Interviewer: The target is a carrier domain-containing protein from Magnetococcaceae.

Target sequence: MQQATIAAILAEAITELNRQLPAESRLQSQDSETILVGEGGVLDSLSLITLFVAVEEQLQEQLDLSLSLLDAMADEGNMAHFHTLGRLTQWLVEQA

Starting nanobody, numbered sequentially: QVQLQESGGGLVQAGGSLRLSCAASGRTEDIDTRGWFRQAPGKEREFVAAIQLKNGSTNYADSVKGRFTISRDNAKNTVYLQMNSLKPEDTAVYYCAAIFFSDEGYFKIYWGQGTQVTVSS

Computed backbone of the complex, before any changes:
Amino acid sequence: MQQATIAAILAEAITELNRQLPAESRLQSQDSETILVGEGGVLDSLSLITLFVAVEEQLQEQLDLSLSLLDAMADEGNMAHFHTLGRLTQWLVEQA
Amino acid sequence: QVQLQESGGGLVQAGGSLRLSCAASGRTEDIDTRGWFRQAPGKEREFVAAIQLKNGSTNYADSVKGRFTISRDNAKNTVYLQMNSLKPEDTAVYYCAAIFFSDEGYFKIYWGQGTQVTVSS
Repeated sequence: MQQATIAAILAEAITELNRQLPAESRLQSQDSETILVGEGGVLDSLSLITLFVAVEEQLQEQLDLSLSLLDAMADEGNMAHFHTLGRLTQWLVEQA
Repeated sequence: QVQLQESGGGLVQAGGSLRLSCAASGRTEDIDTRGWFRQAPGKEREFVAAIQLKNGSTNYADSVKGRFTISRDNAKNTVYLQMNSLKPEDTAVYYCAAIFFSDEGYFKIYWGQGTQVTVSS
């Protein structure tokens, strides 16, 4: 099951992003409803790039999964998959 | 609605420097972030550097930190990538990007045509 590996990749990327952010800009939770992109989100464009680049690198290194998350997120047909941590986790499991 | 034109690529010996430029035209007022990405033969396009236009904040890929600097000239709608201490593994087509980010978090990327950088040993 690759879900646990993908969840760990996302969690570590979020933890590292939060270290680089001022406290008021940090993601406050890491549950399935945590908003990443879209309405209600707190991350600015630079933070989103930082997060998804880190995730892309770990997906390649740990799972040999070559994805451009930035290109995928920019595709309007995929935007809903990126809205919450839970939805992104599920979508990534389907790609693996 | 946005056109991007890269320039400054070329052939350079390892240890050398190049400066890439990316001029933006068209509807540029809503651009949130400008960036540089690169794609080496047989590889996926990878992030190099980005600068957020409203505040000048930057981020760099680990592989280029300390060697590359992104900067901007808002009056010319142009961003630059100063590349120092170049290595053969920096060989790639370099693309500039303009990133639009709505209040609702929607994300659009416009890409330039790319400029070749070749670093010889």

Designer: All structures and binding outcomes here are computed, not measured.

Interviewer: The first step is G105R in the binder's CDR3, where glycine just grazes target V37 and G38. What happens?

Designer: Predicted binding is about the same, so the starting design remains the reference, our best so far. The arginine only brushes target M79, apparently finding little to hold.

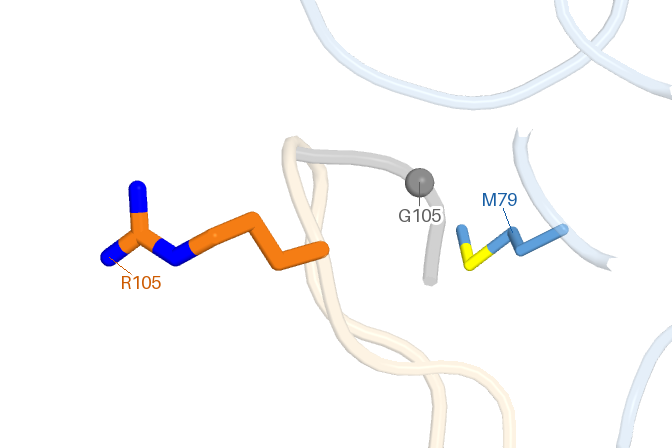
G105R beside target M79, with the old binder laid onto the new pose, the old side chain gray, the new one orange and target residues blue. Dashes in these pictures mark polar contacts in a single prediction; some don't hold up in repeat predictions, and the text doesn't count them.

Interviewer: In CDR1, D32 hydrogen-bonds to target S45. What about D32R?

Designer: It is predicted to bind far more weakly and is dropped. No reliable pose emerges, so I can only suggest that a long, positive side chain fits poorly where the short acid sat.

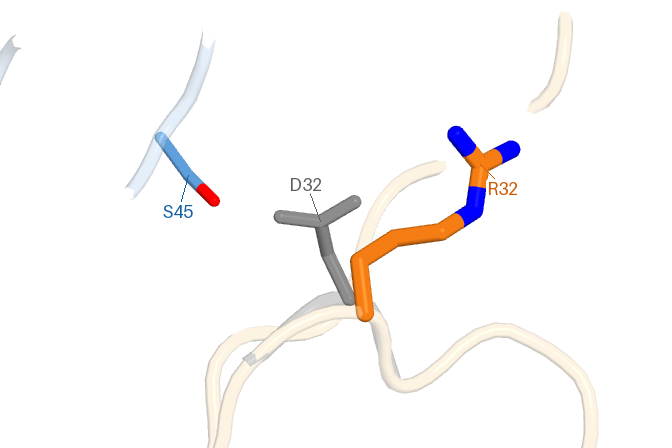
D32R and target S45, with the variant laid onto the earlier design's pose.

Interviewer: Its neighbor T33 also bonds to target S45. How does T33N fare?

Designer: That is a predicted loss, so threonine stays. Asparagine keeps the bond and rests against target I49, but binder D32 loses its own bond to S45. The different shape may disturb the loop.

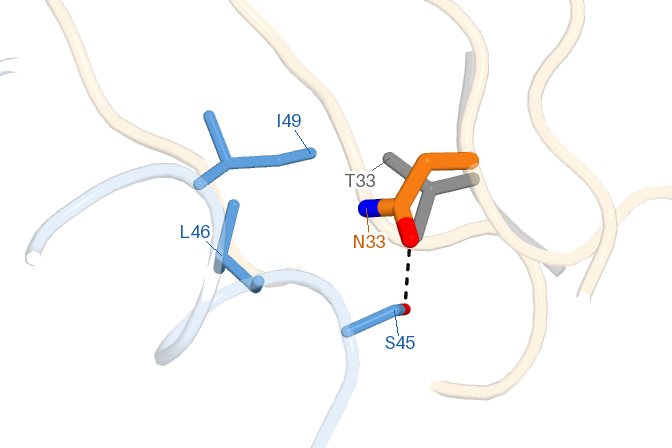
T33N with target S45, L46 and I49.

Interviewer: And S57E, at a CDR2 serine that skims target L46?

Designer: The prediction hardly moves, and the reference stands. Glutamate makes the same faint contact, with no evident partner for its charge.

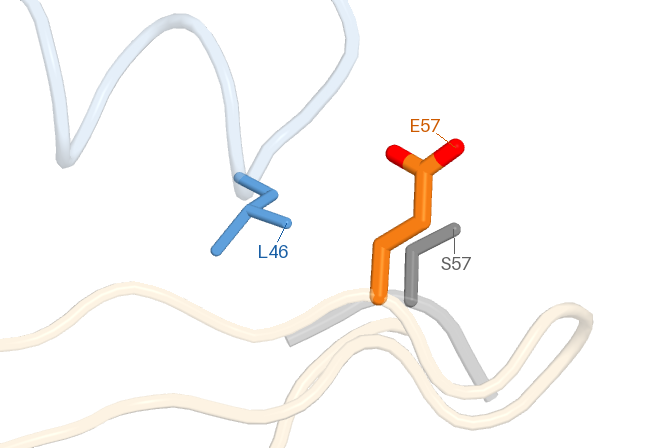
S57E beside target L46.

Interviewer: Next come Q52R in CDR2 and I109F in CDR3. Q52 lightly touches target D44, S45 and L46, while I109 lies against target L70 and A74.

Designer: The pair is predicted to bind more weakly, and neither edit is kept. Yet arginine forms a salt bridge with D44, and phenylalanine retains both of isoleucine's partners. The contacts don't explain the loss, and I can't assign it to either edit.

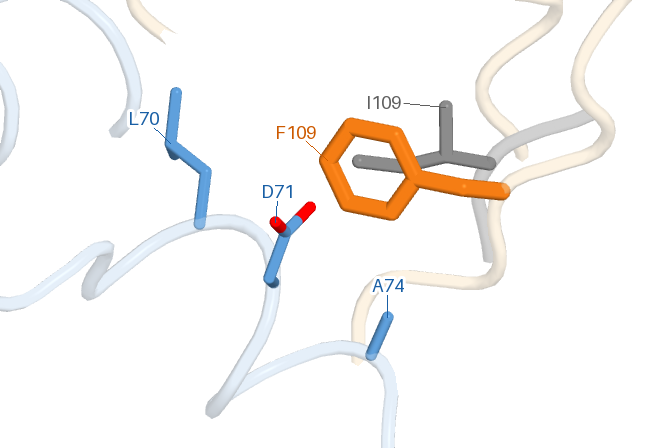
I109F with target L70, D71 and A74.

Interviewer: Back at the serine near target L46, what does S57W do?

Designer: It leaves predicted binding much as it was, so serine stays. Even tryptophan merely grazes target D44 and L46. With an acid and a large ring both tolerated, this position probably lies at the rim.

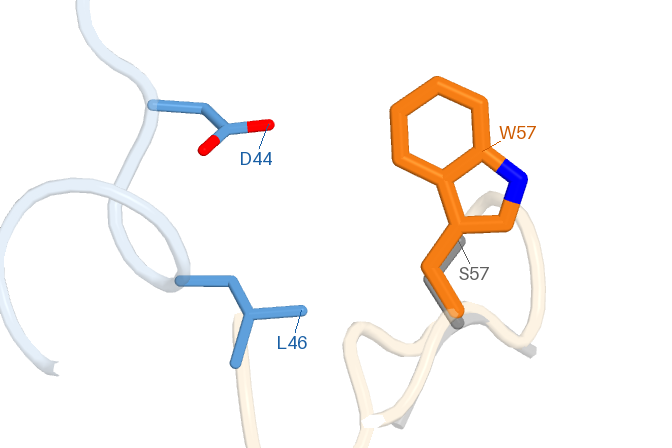
S57W with target D44 and L46.

Interviewer: Suppose T33D and Q52D come together, replacing the threonine bonded to target S45 and the glutamine skimming target D44 to L46?

Designer: The predicted loss is large, and the pair is discarded. There is no trustworthy pose to inspect. Two added acids near target D44 could be repelled, though this step cannot separate their effects.

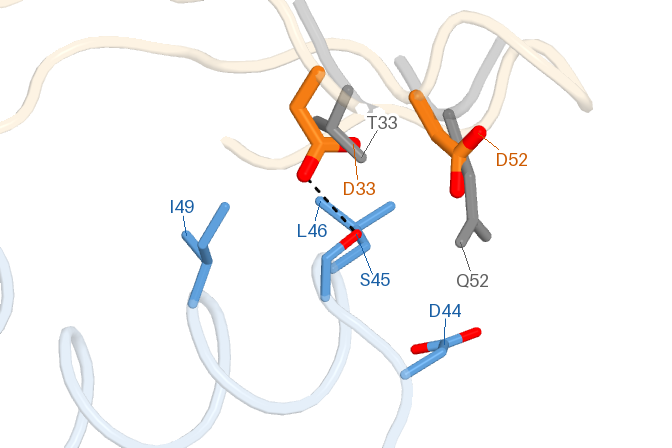
T33D and Q52D with target D44, S45, L46 and I49.

Interviewer: Now Q52D is paired with I109Q, at the isoleucine resting on target L70 and A74.

Designer: This design is predicted to bind more tightly and becomes the reference, with both edits. Q109 hydrogen-bonds to target D71 and still meets A74, while D52 sits near the like charge of target D44. Binder T33 gains contact with target L46 and I49, including a bond to the L46 backbone, and binder D32 lets go of S45. An amide plausibly suits the acidic D71, but neither edit is isolated. Since D52 is tolerated here, suspicion for the previous loss shifts toward T33D.

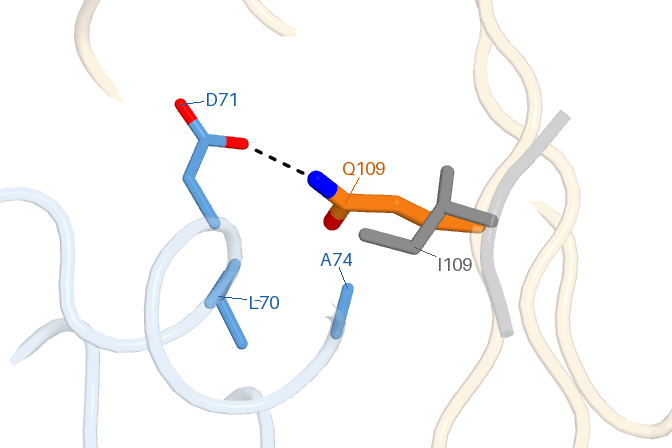
I109Q with target L70, D71 and A74.

Interviewer: In CDR3, K108 forms a salt bridge with target E76. What comes of K108S?

Designer: There is no real predicted change, and lysine stays. Serine has no lasting contact. Elsewhere there are trades: binder D32 regains its bond to target S45, for instance, as T33 loses its own. These may offset the missing bridge, or an exposed bridge may be worth little.

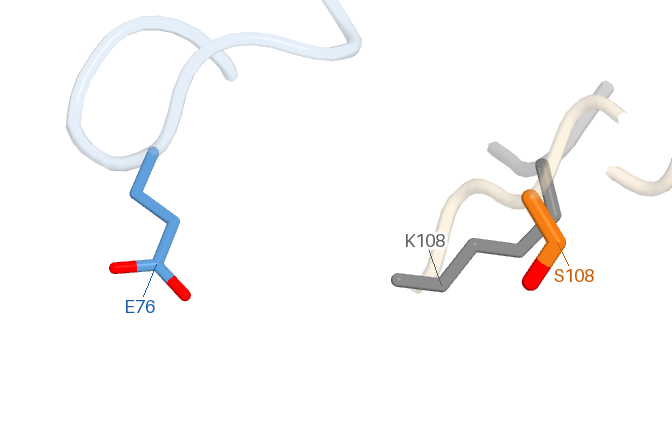
K108S and target E76.

Interviewer: What about K54S, at a CDR2 lysine with no consistent target contact?

Designer: Predicted binding holds level, as does the reference. Serine doesn't engage the target either, so the position probably contributes little.

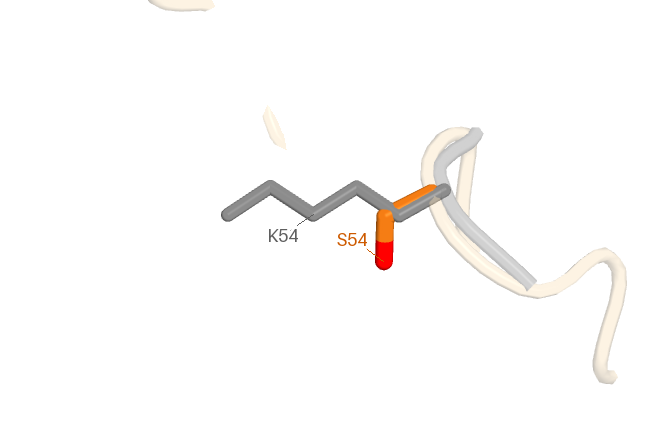
K54S, with no target residue close enough to draw.

Interviewer: F107 in CDR3 presses against target L70, M73 and A74. How does F107L do?

Designer: It brings a predicted gain and is carried forward. Leucine keeps L70 and M73, gives up A74, and reaches target S45 and L48. Other contacts shift, with binder T33 releasing target L46 and binder F101 trading target V37 for D44. A smaller, branched side chain may settle between these helices better than a flat ring.

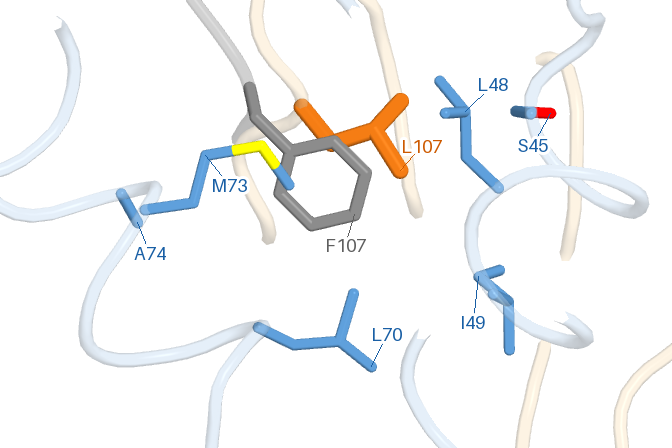
F107L among target S45, L48, I49, L70, M73 and A74.

Interviewer: And E104S, where the CDR3 glutamate leans on target M79?

Designer: The two are predicted to bind about equally, so glutamate stays. Serine only brushes target G38, E39 and M79, suggesting that the original contact adds little.

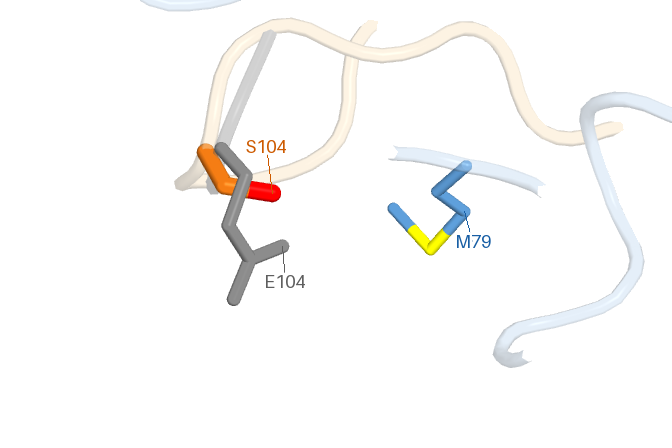
E104S beside target M79.

Interviewer: Now take F101L with Y106G, both in CDR3. F101 covers target D44, S45 and L48, and Y106 covers target V37, G38, M73 and M79.

Designer: Together they are predicted to bind more weakly, and both rings stay. Leucine holds only D44, and glycine scarcely reaches V37 and M79. Lost packing is the likely cause, though each edit's share is unknown.

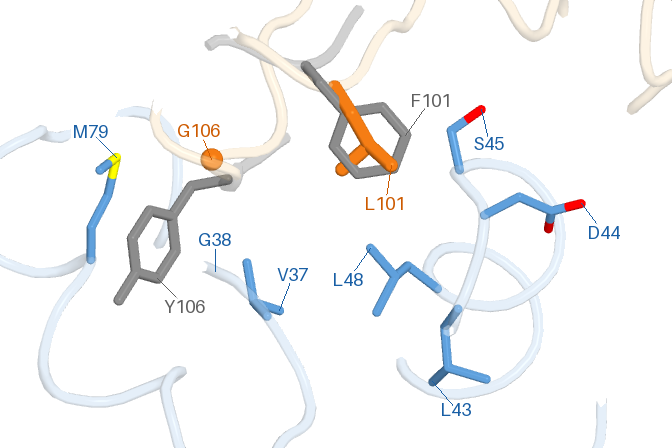
F101L and Y106G with target V37, G38, L43, D44, S45, L48 and M79.

Interviewer: I99 in CDR3 sits against target I49. What follows from I99F?

Designer: A large predicted gain makes this the new reference. Phenylalanine spans target I49 and L70. Binder L107 now reaches I49 too, Y106 adds target A80, and framework E44 meets target S66. The ring probably fills space between two hydrophobic residues that isoleucine could not bridge.

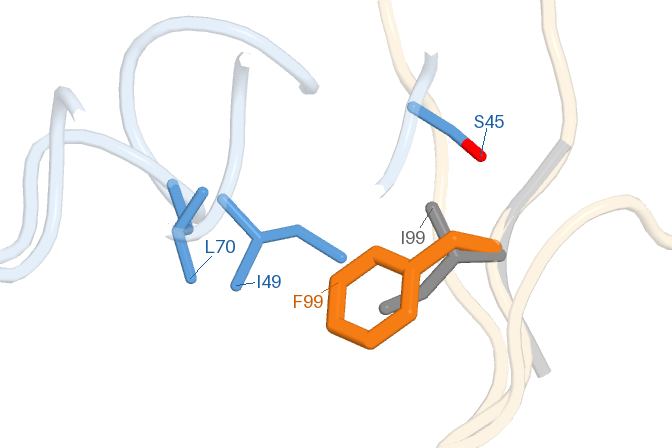
I99F with target S45, I49 and L70.

Interviewer: Y106 now lies across target V37, G38, M79 and A80. What does Y106S give?

Designer: The variant is predicted to bind more weakly and is set aside. Serine retains only M79. Binder F99 also loses target L70, L107 loses target I49, and Q109 swaps target D71 for the L70 backbone. The tyrosine may both cover its patch and steady the loop.

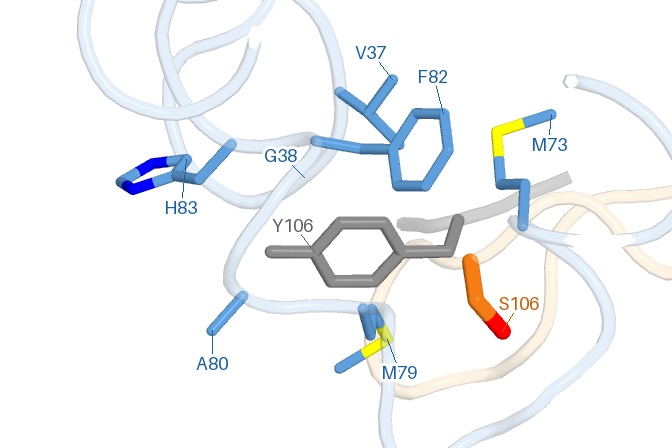
Y106S with target V37, G38, M73, M79, A80, F82 and H83.

Interviewer: In this reference, K108 rests on target A74 and bonds to its backbone. What about K108V?

Designer: It comes out as a predicted loss, so lysine remains. Valine makes no stable contact, and binder Y106, L107 and Q109 lose target A80, I49 and D71 respectively, though Q109 picks up L70. Serine was tolerated earlier, when lysine paired with target E76 instead. Either lysine matters more in this arrangement, or valine's branching unsettles the loop.

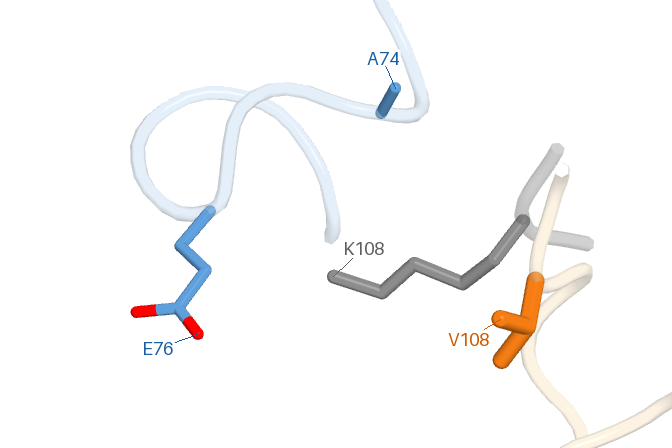
K108V with target A74 and E76.

Interviewer: And Y106V, at the tyrosine over target V37, G38, M79 and A80?

Designer: Binding is predicted to weaken, and the reference is unchanged. Like serine, valine keeps only M79, and binder F99 and L107 again lose target L70 and I49 respectively. Hydrophobicity alone seems insufficient, and the ring's reach probably matters.

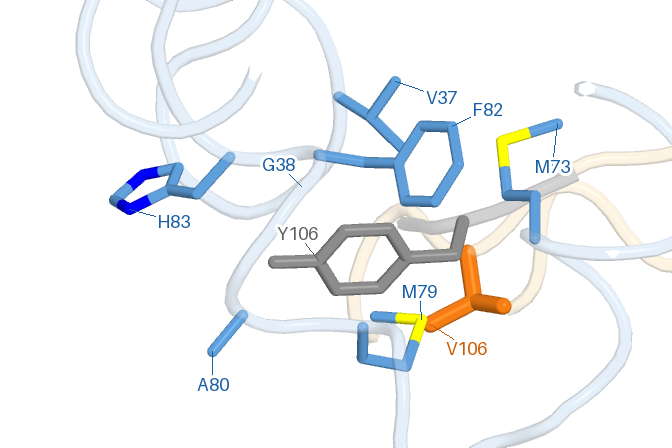
Y106V with target V37, G38, M73, M79, A80, F82 and H83.

Interviewer: Which design is best overall?

Designer: The one carrying Q52D, I99F, F107L and I109Q. It is predicted to bind far more tightly than the start, with a confidently modelled interface.

Final sequence: QVQLQESGGGLVQAGGSLRLSCAASGRTEDIDTRGWFRQAPGKEREFVAAIDLKNGSTNYADSVKGRFTISRDNAKNTVYLQMNSLKPEDTAVYYCAAFFFSDEGYLKQYWGQGTQVTVSS

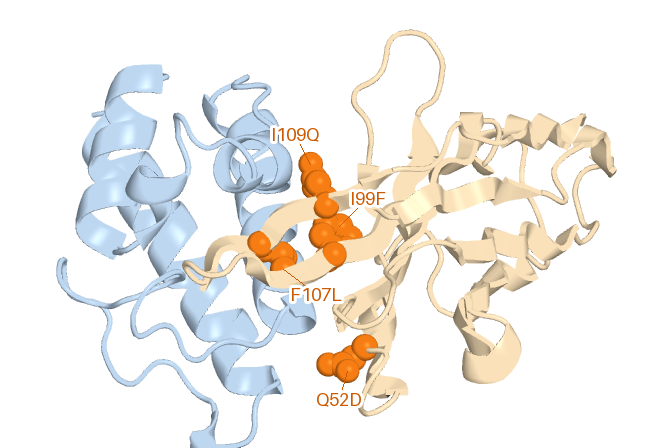
The final complex, with the target pale blue, the binder pale orange and side chains that differ from the start as orange spheres.

Interviewer: What does this target want from a binder?

Designer: The predictions favor well-fitted hydrophobic cover of target L48, I49, L70 and M73. On the binder, that means an aromatic ring at 99 and the smaller leucine at 107, alongside F101 and framework F37 and F47. They also favor tyrosine at 106, spanning target V37, G38, M79 and A80.

Polar contacts surround that core. Binder T33 bonds to target S45, N59 to T50 and K108 to the A74 backbone, while Q109 and framework R45 engage target D71. Q109 and D52 are favored only as a pair. Binder positions 54, 57, 104 and 105 appear indifferent to the replacements tried.

The predictions argue against arginine at 32, replacing T33, shrinking Y106 and putting valine at 108. They also caution against judging by charge pairing alone, since the design with a new salt bridge to target D44 loses ground while one with an acid beside it gains.